Designing a nanobody against a YdhG-like protein

The target is a YdhG-like domain-containing protein from the Terrabacteria group, possibly a single domain of a longer chain. The site combines a helical surface near its N-terminus with a strand and the loop that follows.

Target sequence: MATKSKNDSAAVEAYLATLPQNEQDALESLRRLIKETVPQVEERISYGTTVMFSLGHDLVGFVSQKKHLSFFTASPKLAAAMKDEITKTHKVSGATIHFTPDNPLPTPLVEKIIKARLSENKASRRLNNGLEA

Starting nanobody: DVQLVESGGGSVQAGGSLRLSCAASGRVEDILFVAWFRQAPGKEREFVVAINLKTGYTSYADSVKGRFTISVDNAKDTVYLQMNSLKPEDTAVYYCAAMLPTGLKDDSGLYWGLGTQVTVSS

Modelled complex:
């Protein structure tokens, strides 16, 4: 009994509905892209009010903030490794990329980050099995 | 935790009105937003309306705009859904849900009531 997607999707839907329309539209587009990229991804609200997407482990997330939207890569290492590519169009702060409804994240960039996060989670699982024992 | 109790459901003829109540208890000061959902037999649960309790921002599903109004009575820790110009298509179980801040764990922050039945006859 591990499937929780309908209840978790209701929380995400309700959160998005409490945002201004332009932010709703931008985040719904990003949400759709994430779910299309990883069809079995689960979504929930975590870390306060962040919409988190996970497949066994956290992958990426997003949240509305006072002056911008944030895309959470969940990996400071990945954000640093991709900094030159990201900063062509967006600001990076730690593991987070700032964007706005008028300056959305490019689809190829989001897909690349998600695929890199999936790879990192696989590698991290192998390393953790060796280190946490 | 938060507990939510809906009331005010019932049967009404098309064109009529009902007011649903959602009374909250427990960690009510931590609630970030309240939403109403509904589910008709054989259909998926449908979003109706949400209100952000911190900002007051409210968003309605297109199917209920202009007919339904959400409001809050902070003194009674109660959220209301005024439903006017009811249609047979509004027949459903109506659920109140409240979002509390989540921690670092994976759990959803939504707390649900048990629902209240609304039946609109033609």
């Amino acid at each position: 009994m591990a499937t929780k997607s309908k209840n978790d999707s209701a929380a995400v839907e309700a959160y998005l509905a409490t945002l201004p329309q332009n932010e709703q539209d931008a985040l719904e587009s990003l949400r759709r892209l994430i779910k299309e990229t990883v069809p079995q991804v689960e979504e929930r609200i975590s870390y306060g009010t962040t919409v988190m997407f996970s497949l066994g482990h956290d992958l990426v997330g997003f949240v509305s903030q006072k002056k911008h939207l944030s895309f959470f890569t969940a990996s400071p290492k990945l954000a640093a490794a991709m900094k030159d590519e990201i900063t062509k169009t967006h600001k990076v702060s730690g593991a987070t990329i700032h964007f706005t409804p008028d300056n959305p994240l490019p689809t190829p960039l989001v897909e690349k980050i998600i695929k890199a996060r999936l790879s990192e989670n696989k590698a991290s699982r192998r390393l953790n099995n060796g280190l946490e024992a | 935790d938060v507990q939510l109790v809906e009331s005010g459901g019932g049967s009404v003829q098309a064109g009529g009105s009902l007011r649903l109540s959602c009374a909250a208890s427990g960690r009510v000061e931590d609630i970030l937003f309240v939403a109403w959902f509904r589910q008709a037999p054989g259909k998926e649960r449908e979003f109706v309306v949400a209100i952000n309790l911190k900002t007051g921002y409210t968003s309605y599903a297109d199917s209920v705009k202009g007919r339904f109004t959400i409001s809050v009575d902070n003194a009674k820790d109660t959220v209301y859904l005024q439903m006017n110009s009811l249609k047979p298509e509004d027949t459903a179980v109506y659920y109140c849900a409240a979002m509390l801040p989540t921690g670092l764990k994976d759990d959803s922050g939504l707390y649900w009531g048990l629902g209240t039945q609304v039946t609109v006859s033609s």

Residues are numbered sequentially along each chain, without an antibody numbering scheme. At the start, the binder's F33, F37, F47 and L110 cover the target helix from A10 to T18, its CDR2 loop reaches target A17 to P20, and its CDR3 loop meets target I45 to G48. All structures, and all verdicts on whether binding rises, falls or holds, are computed rather than measured. Each trial makes replacements in the reference, the leading design at that point.

Trial 1. Problem: Binder L32 in CDR1 grazes target T49, and D106 in CDR3 grazes target K4 and R44. What does L32Y/D106K do? Solution: It is predicted to boost binding and becomes the reference. Y32 rests against target Y15 and T49, and K106 makes a backbone hydrogen bond to target S46. Binder P101 gains contact with target G48 and T49, and D107 bonds to target S46, while T102 loses some contacts. The larger aromatic side chain plausibly fills space better, but either replacement could account for the gain.

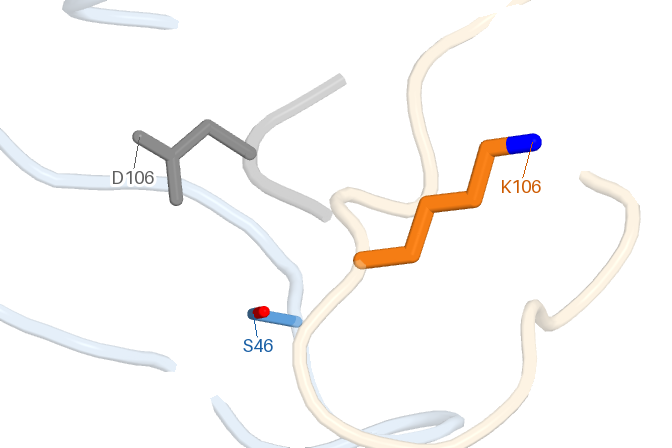
D106K near target S46, with the old binder laid onto the new pose; in close-ups the old side chain is gray, the new one orange and the target's residues blue. In every panel, a dashed line is a polar contact in that particular model; the discussion ignores those that don't recur across predictions.

Trial 2. Problem: In CDR3, binder P101 lies against target G48 and T49, while L104 brushes target Y47. How does P101T/L104F fare? Solution: It scores below the reference. T101 keeps no lasting contact, F104 only skims target G48, and binder T102 loses its backbone hydrogen bond to that glycine. Losing proline's rigidity or adding phenylalanine's bulk may disturb the loop; the pair cannot tell us which.

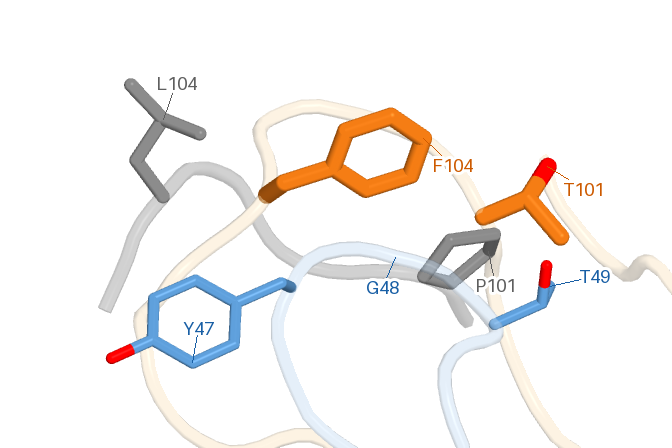
P101T/L104F beside target Y47, G48 and T49.

Trial 3. Problem: Binder L104 has only that light contact with target Y47. What happens with L104T alone? Solution: Predicted binding is essentially unchanged, and the reference stays. T104 brushes target Y47 and G48, suggesting that leucine's hydrophobic bulk contributes little here.

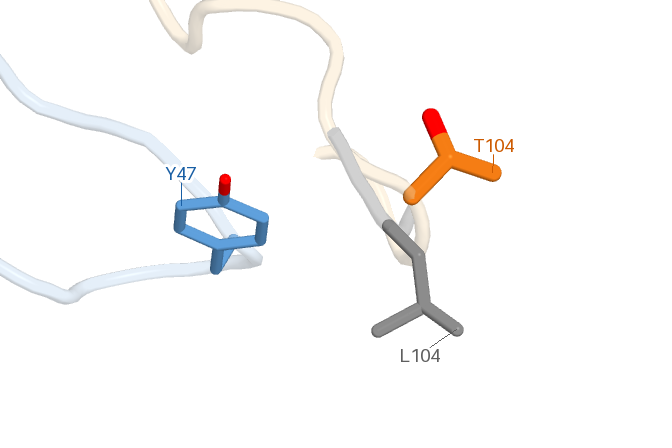
L104T beside target Y47.

Trial 4. Problem: Binder Y32 contacts target Y15 and T49, and L110 in CDR3 sits against the helix at target A10 and A11. What follows from Y32R/L110I? Solution: The variant is a far poorer predicted binder. The model cannot place it reliably, so there are no new contacts to interpret. Arginine adds charge, and isoleucine branches closer to the backbone than leucine; either might fit badly.

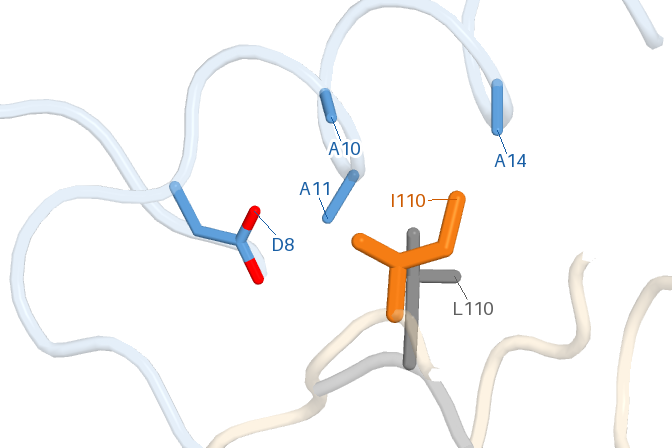
L110I with target D8, A10, A11 and A14.

Trial 5. Problem: What if Y32R is made alone, again replacing the ring that meets target Y15 and T49? Solution: It is disfavored by the calculation, though less severely than the pair, which suggests that L110I added to that loss. R32 touches target G48 and hydrogen-bonds to its backbone, but the tyrosine's contacts disappear, along with those of binder P101 and the bond from binder T102 to target G48. The new hydrogen bond apparently cannot make up for the ring's packing.

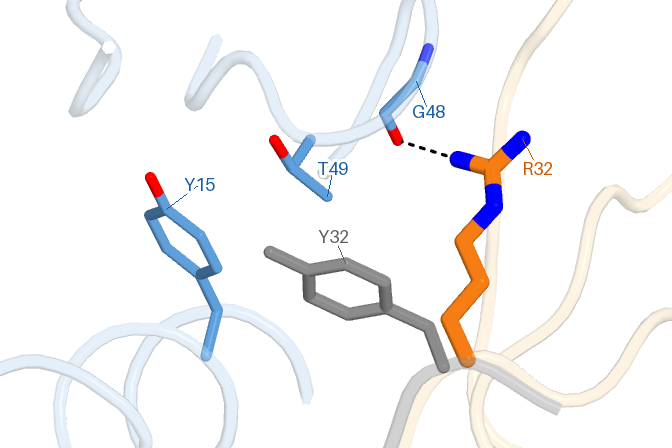
Y32R with target Y15, G48 and T49.

Trial 6. Problem: Binder Y57 in CDR2 covers target T18, L19 and P20 and hydrogen-bonds to the backbone of Q21. Binder S108 in CDR3 lies against target I45, pairs with its backbone and bonds to the backbone of G48. How does Y57E/S108D compare? Solution: It is much less likely to bind, by the model, and yields no trustworthy pose. Both replacements bring negative charge to uncharged partners, where shedding water would be costly, but their effects cannot be separated.

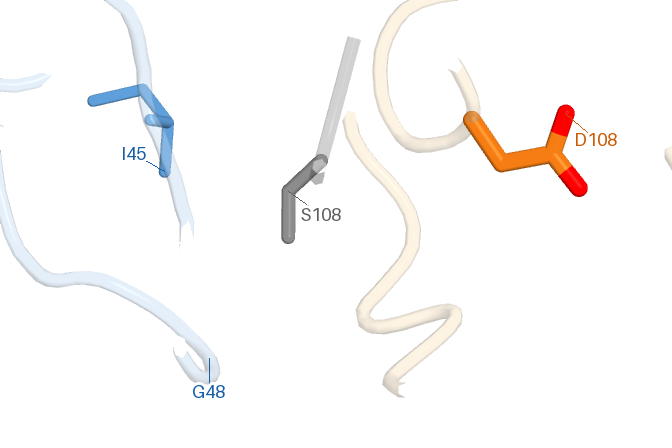
S108D near target I45 and G48, with the variant laid onto the earlier design's pose.

Trial 7. Problem: Binder K105 in CDR3 leans on target Y47, and S108 bonds to target I45 and G48. What comes of K105L/S108A? Solution: The pair is predicted to diminish binding. L105 has no persistent partner. A108 keeps the packing and backbone pairing with target I45 but, lacking a hydroxyl, loses the bond to G48. Either lost interaction could explain the decline.

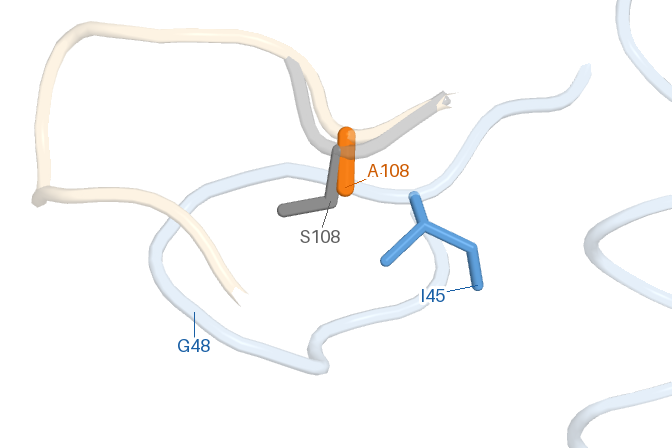
S108A with target I45 and G48.

Trial 8. Problem: Binder N52 in CDR2 touches target T18, and P101 meets target G48 and T49. Where does N52H/P101K land? Solution: It scores about level with the reference and is not kept. H52 still touches target T18, whereas K101 loses the proline's contacts and binder T102 its bond to target G48. Meanwhile, binder S59 bonds to the backbone of target A17, and binder M99 meets target A11. These gains may offset the losses, so the proline appears dispensable in this combination.

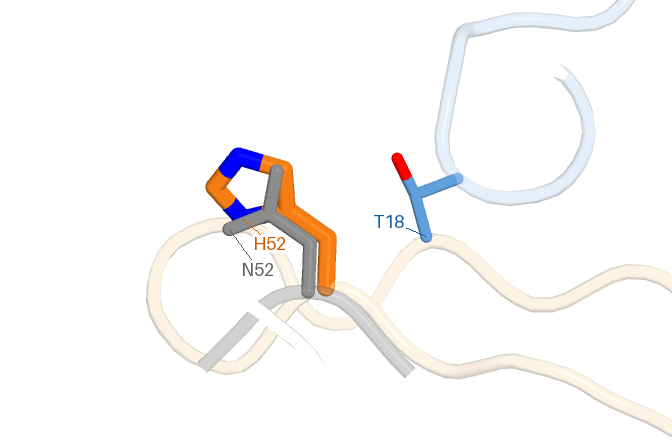
N52H beside target T18.

Trial 9. Problem: Binder Y32 still lies against target Y15 and T49. What is the effect of Y32K? Solution: The variant is a poorer predicted binder, and its pose shifts. K32 only grazes target T49. Binder K106 picks up target Y47, but binder P101 and T102 lose their hold on the target loop. Together with Y32R, this suggests that a broad ring suits the spot better than a flexible, positively charged chain.

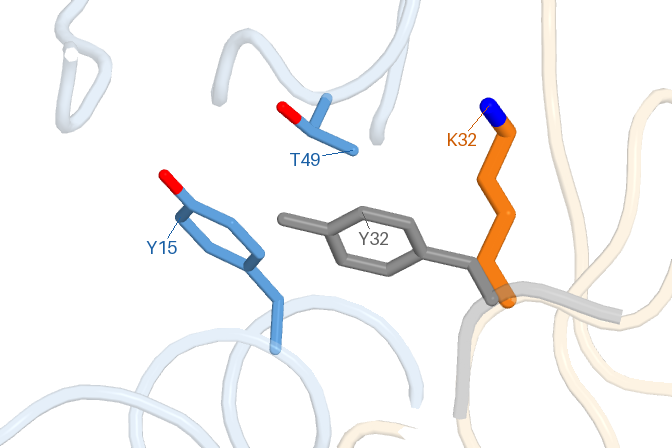
Y32K with target Y15 and T49.

Trial 10. Problem: Binder Y57 spans target T18 to Q21, and nearby S59 touches target A17. What does Y57R/S59D bring? Solution: It scores far below the reference. D59 contacts target A17 and T18 and hydrogen-bonds to Q24, but R57 retains only target P20, and binder T102 loses its bond to target G48. Losing the ring's broad coverage is a plausible cause, although the aspartate may share the responsibility.

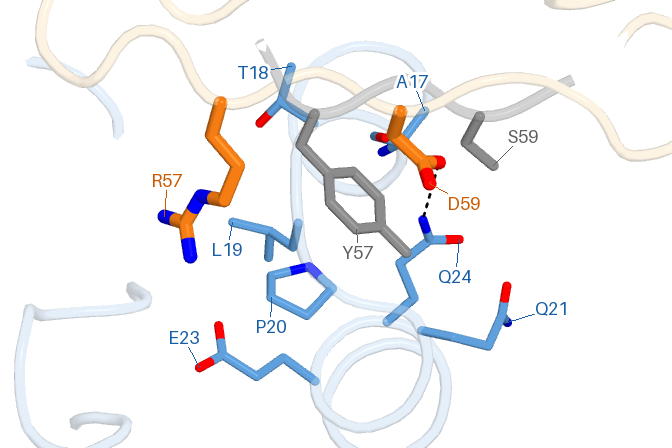
Y57R/S59D with target A17 to Q21, E23 and Q24.

Trial 11. Problem: In CDR3, binder G103 skims target Y47 and G48, and G109 skims target D8. How does G103Y/G109K perform? Solution: It is favored by the calculation and becomes the reference. Y103 has no consistent contact, and K109 still only skims target D8, so the contacts do not explain the gain. Replacing glycines might stiffen the loop, and lysine might feel the aspartate's opposite charge, but both ideas are conjecture.

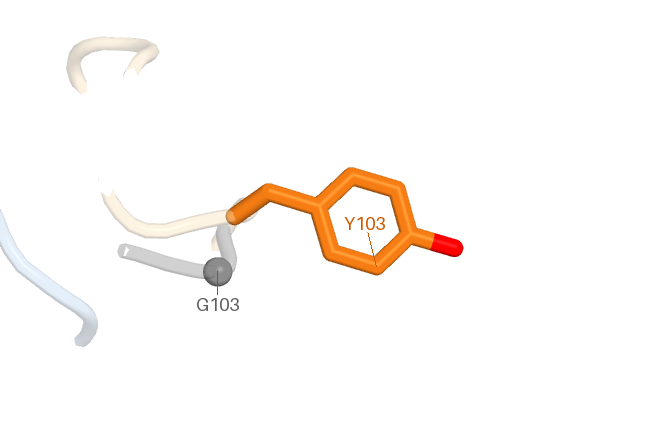
G103Y, with no target residue close enough to be drawn.

Trial 12. Problem: Binder Y57 still covers target T18, L19 and P20 and bonds to Q21. What happens with Y57H? Solution: Predicted binding holds about steady, and the reference stays. H57 covers the same patch and bonds to the backbone of target L19 instead, while binder S59 gains a bond to the backbone of target A17. A flat, polar ring seems sufficient, consistent with the losses in both variants that lacked one.

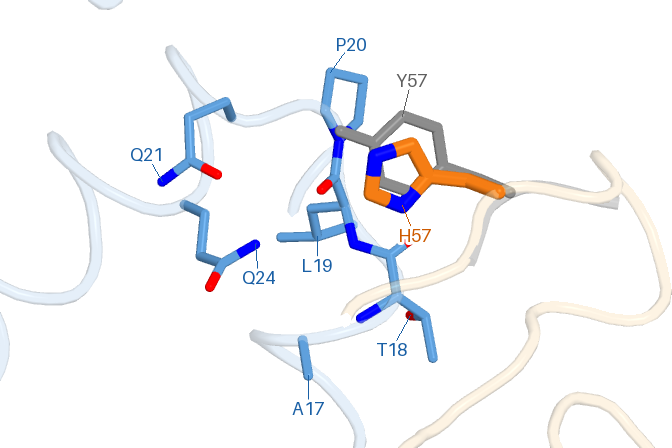
Y57H with target A17 to Q21 and Q24.

Trial 13. Problem: Binder L104, now next to Y103, still brushes target Y47. What does L104T do in this setting? Solution: The calculation again finds no real difference, and leucine is retained. T104 makes the same glancing contact, as expected of a position at the edge of the interface.

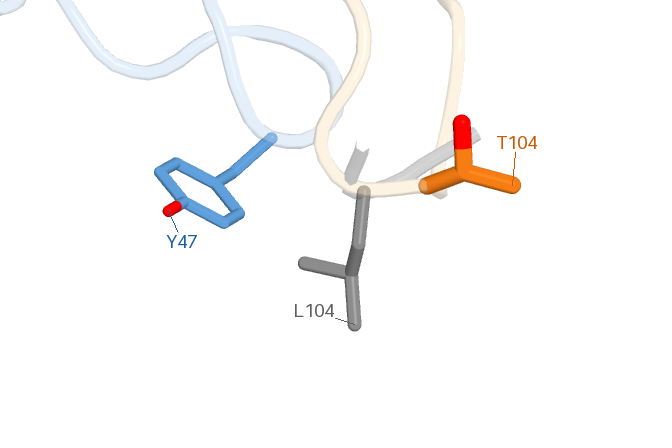
L104T near target Y47.

Trial 14. Problem: Binder S108 rests on target I45, pairs with its backbone and bonds to the backbone of G48. What results from S108N? Solution: It is a better predicted binder and becomes the reference. N108 keeps those interactions and also bonds to the backbone of target S46. Binder K105 now pairs with the backbone of target Y47, while binder K106 touches Y47 and makes a backbone bond to target R44. Binder D107 loses its salt bridge to R44. The longer, neutral amide probably ties CDR3 more closely to the strand, offering hydrogen-bond donors that alanine and aspartate side chains lack.

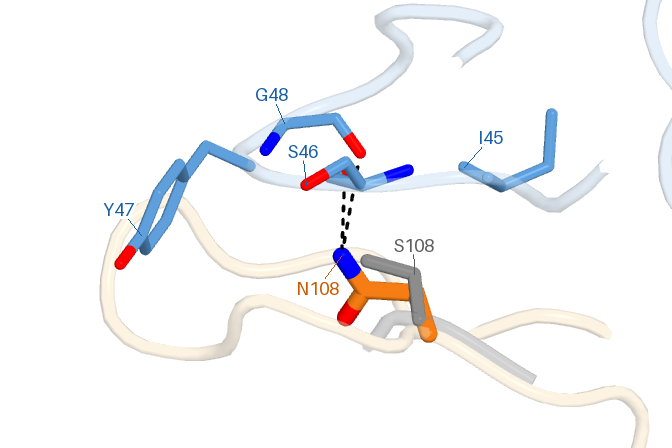
S108N with target I45, S46, Y47 and G48.

Trial 15. Problem: Binder T102 bonds backbone to backbone with target G48, and L104 brushes target Y47. What about T102S/L104T? Solution: It scores about the same as the reference and is not adopted. S102 preserves the bond, which presumably needs no help from threonine's methyl group. T104 still grazes target Y47, although binder Y103 loses the contact it has by now made with that residue.

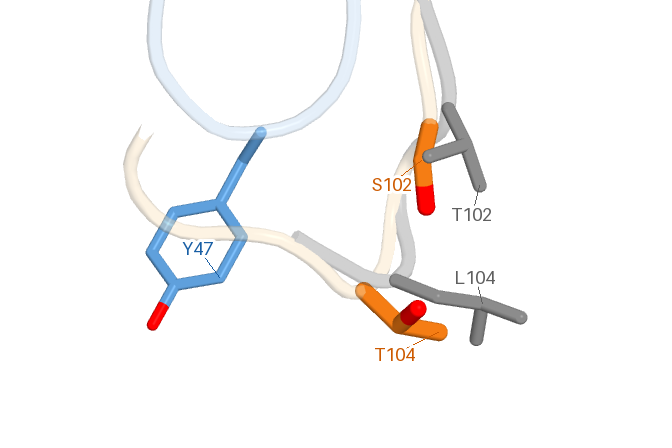
T102S/L104T near target Y47.

The best design overall comes from trial 14 and carries L32Y/G103Y/D106K/S108N/G109K. It is a far better predicted binder than the start, and its interface is modelled with confidence.

Final nanobody: DVQLVESGGGSVQAGGSLRLSCAASGRVEDIYFVAWFRQAPGKEREFVVAINLKTGYTSYADSVKGRFTISVDNAKDTVYLQMNSLKPEDTAVYYCAAMLPTYLKKDNKLYWGLGTQVTVSS

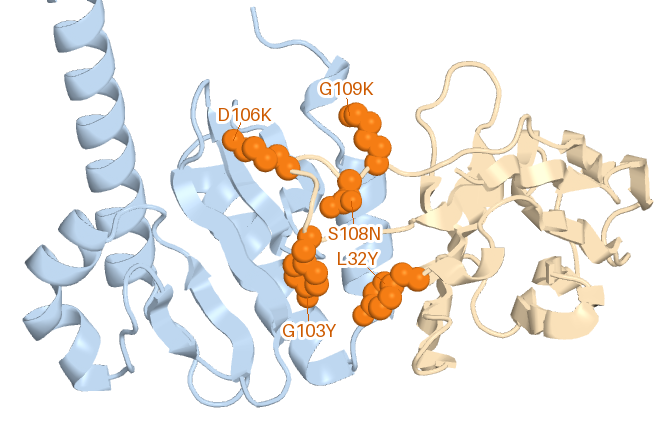
The whole final complex, with the target pale blue, the binder pale orange and the side chains that differ from the start as orange spheres.

What does this target want from a binder? The predictions favor hydrophobic cover for its alanine-rich helix, supplied by binder F33, F37, F47, L110 and W112, though of these only L110 was varied. They favor tyrosine at binder position 32, beside target T49, and tyrosine or histidine at 57, over target T18 and P20. Along target R44 to G48, they favor backbone hydrogen bonds from binder positions 102, 105, 106 and 108, with asparagine at 108. Y103, K106 and K109 belong to favored pairs, but their individual worth is unknown. Position 104 tolerates leucine or threonine.

The predictions argue against arginine or lysine at binder position 32. Less firmly, because these were tried only in pairs, they also discourage charged residues at 57, aspartate or alanine at 108, and isoleucine at 110.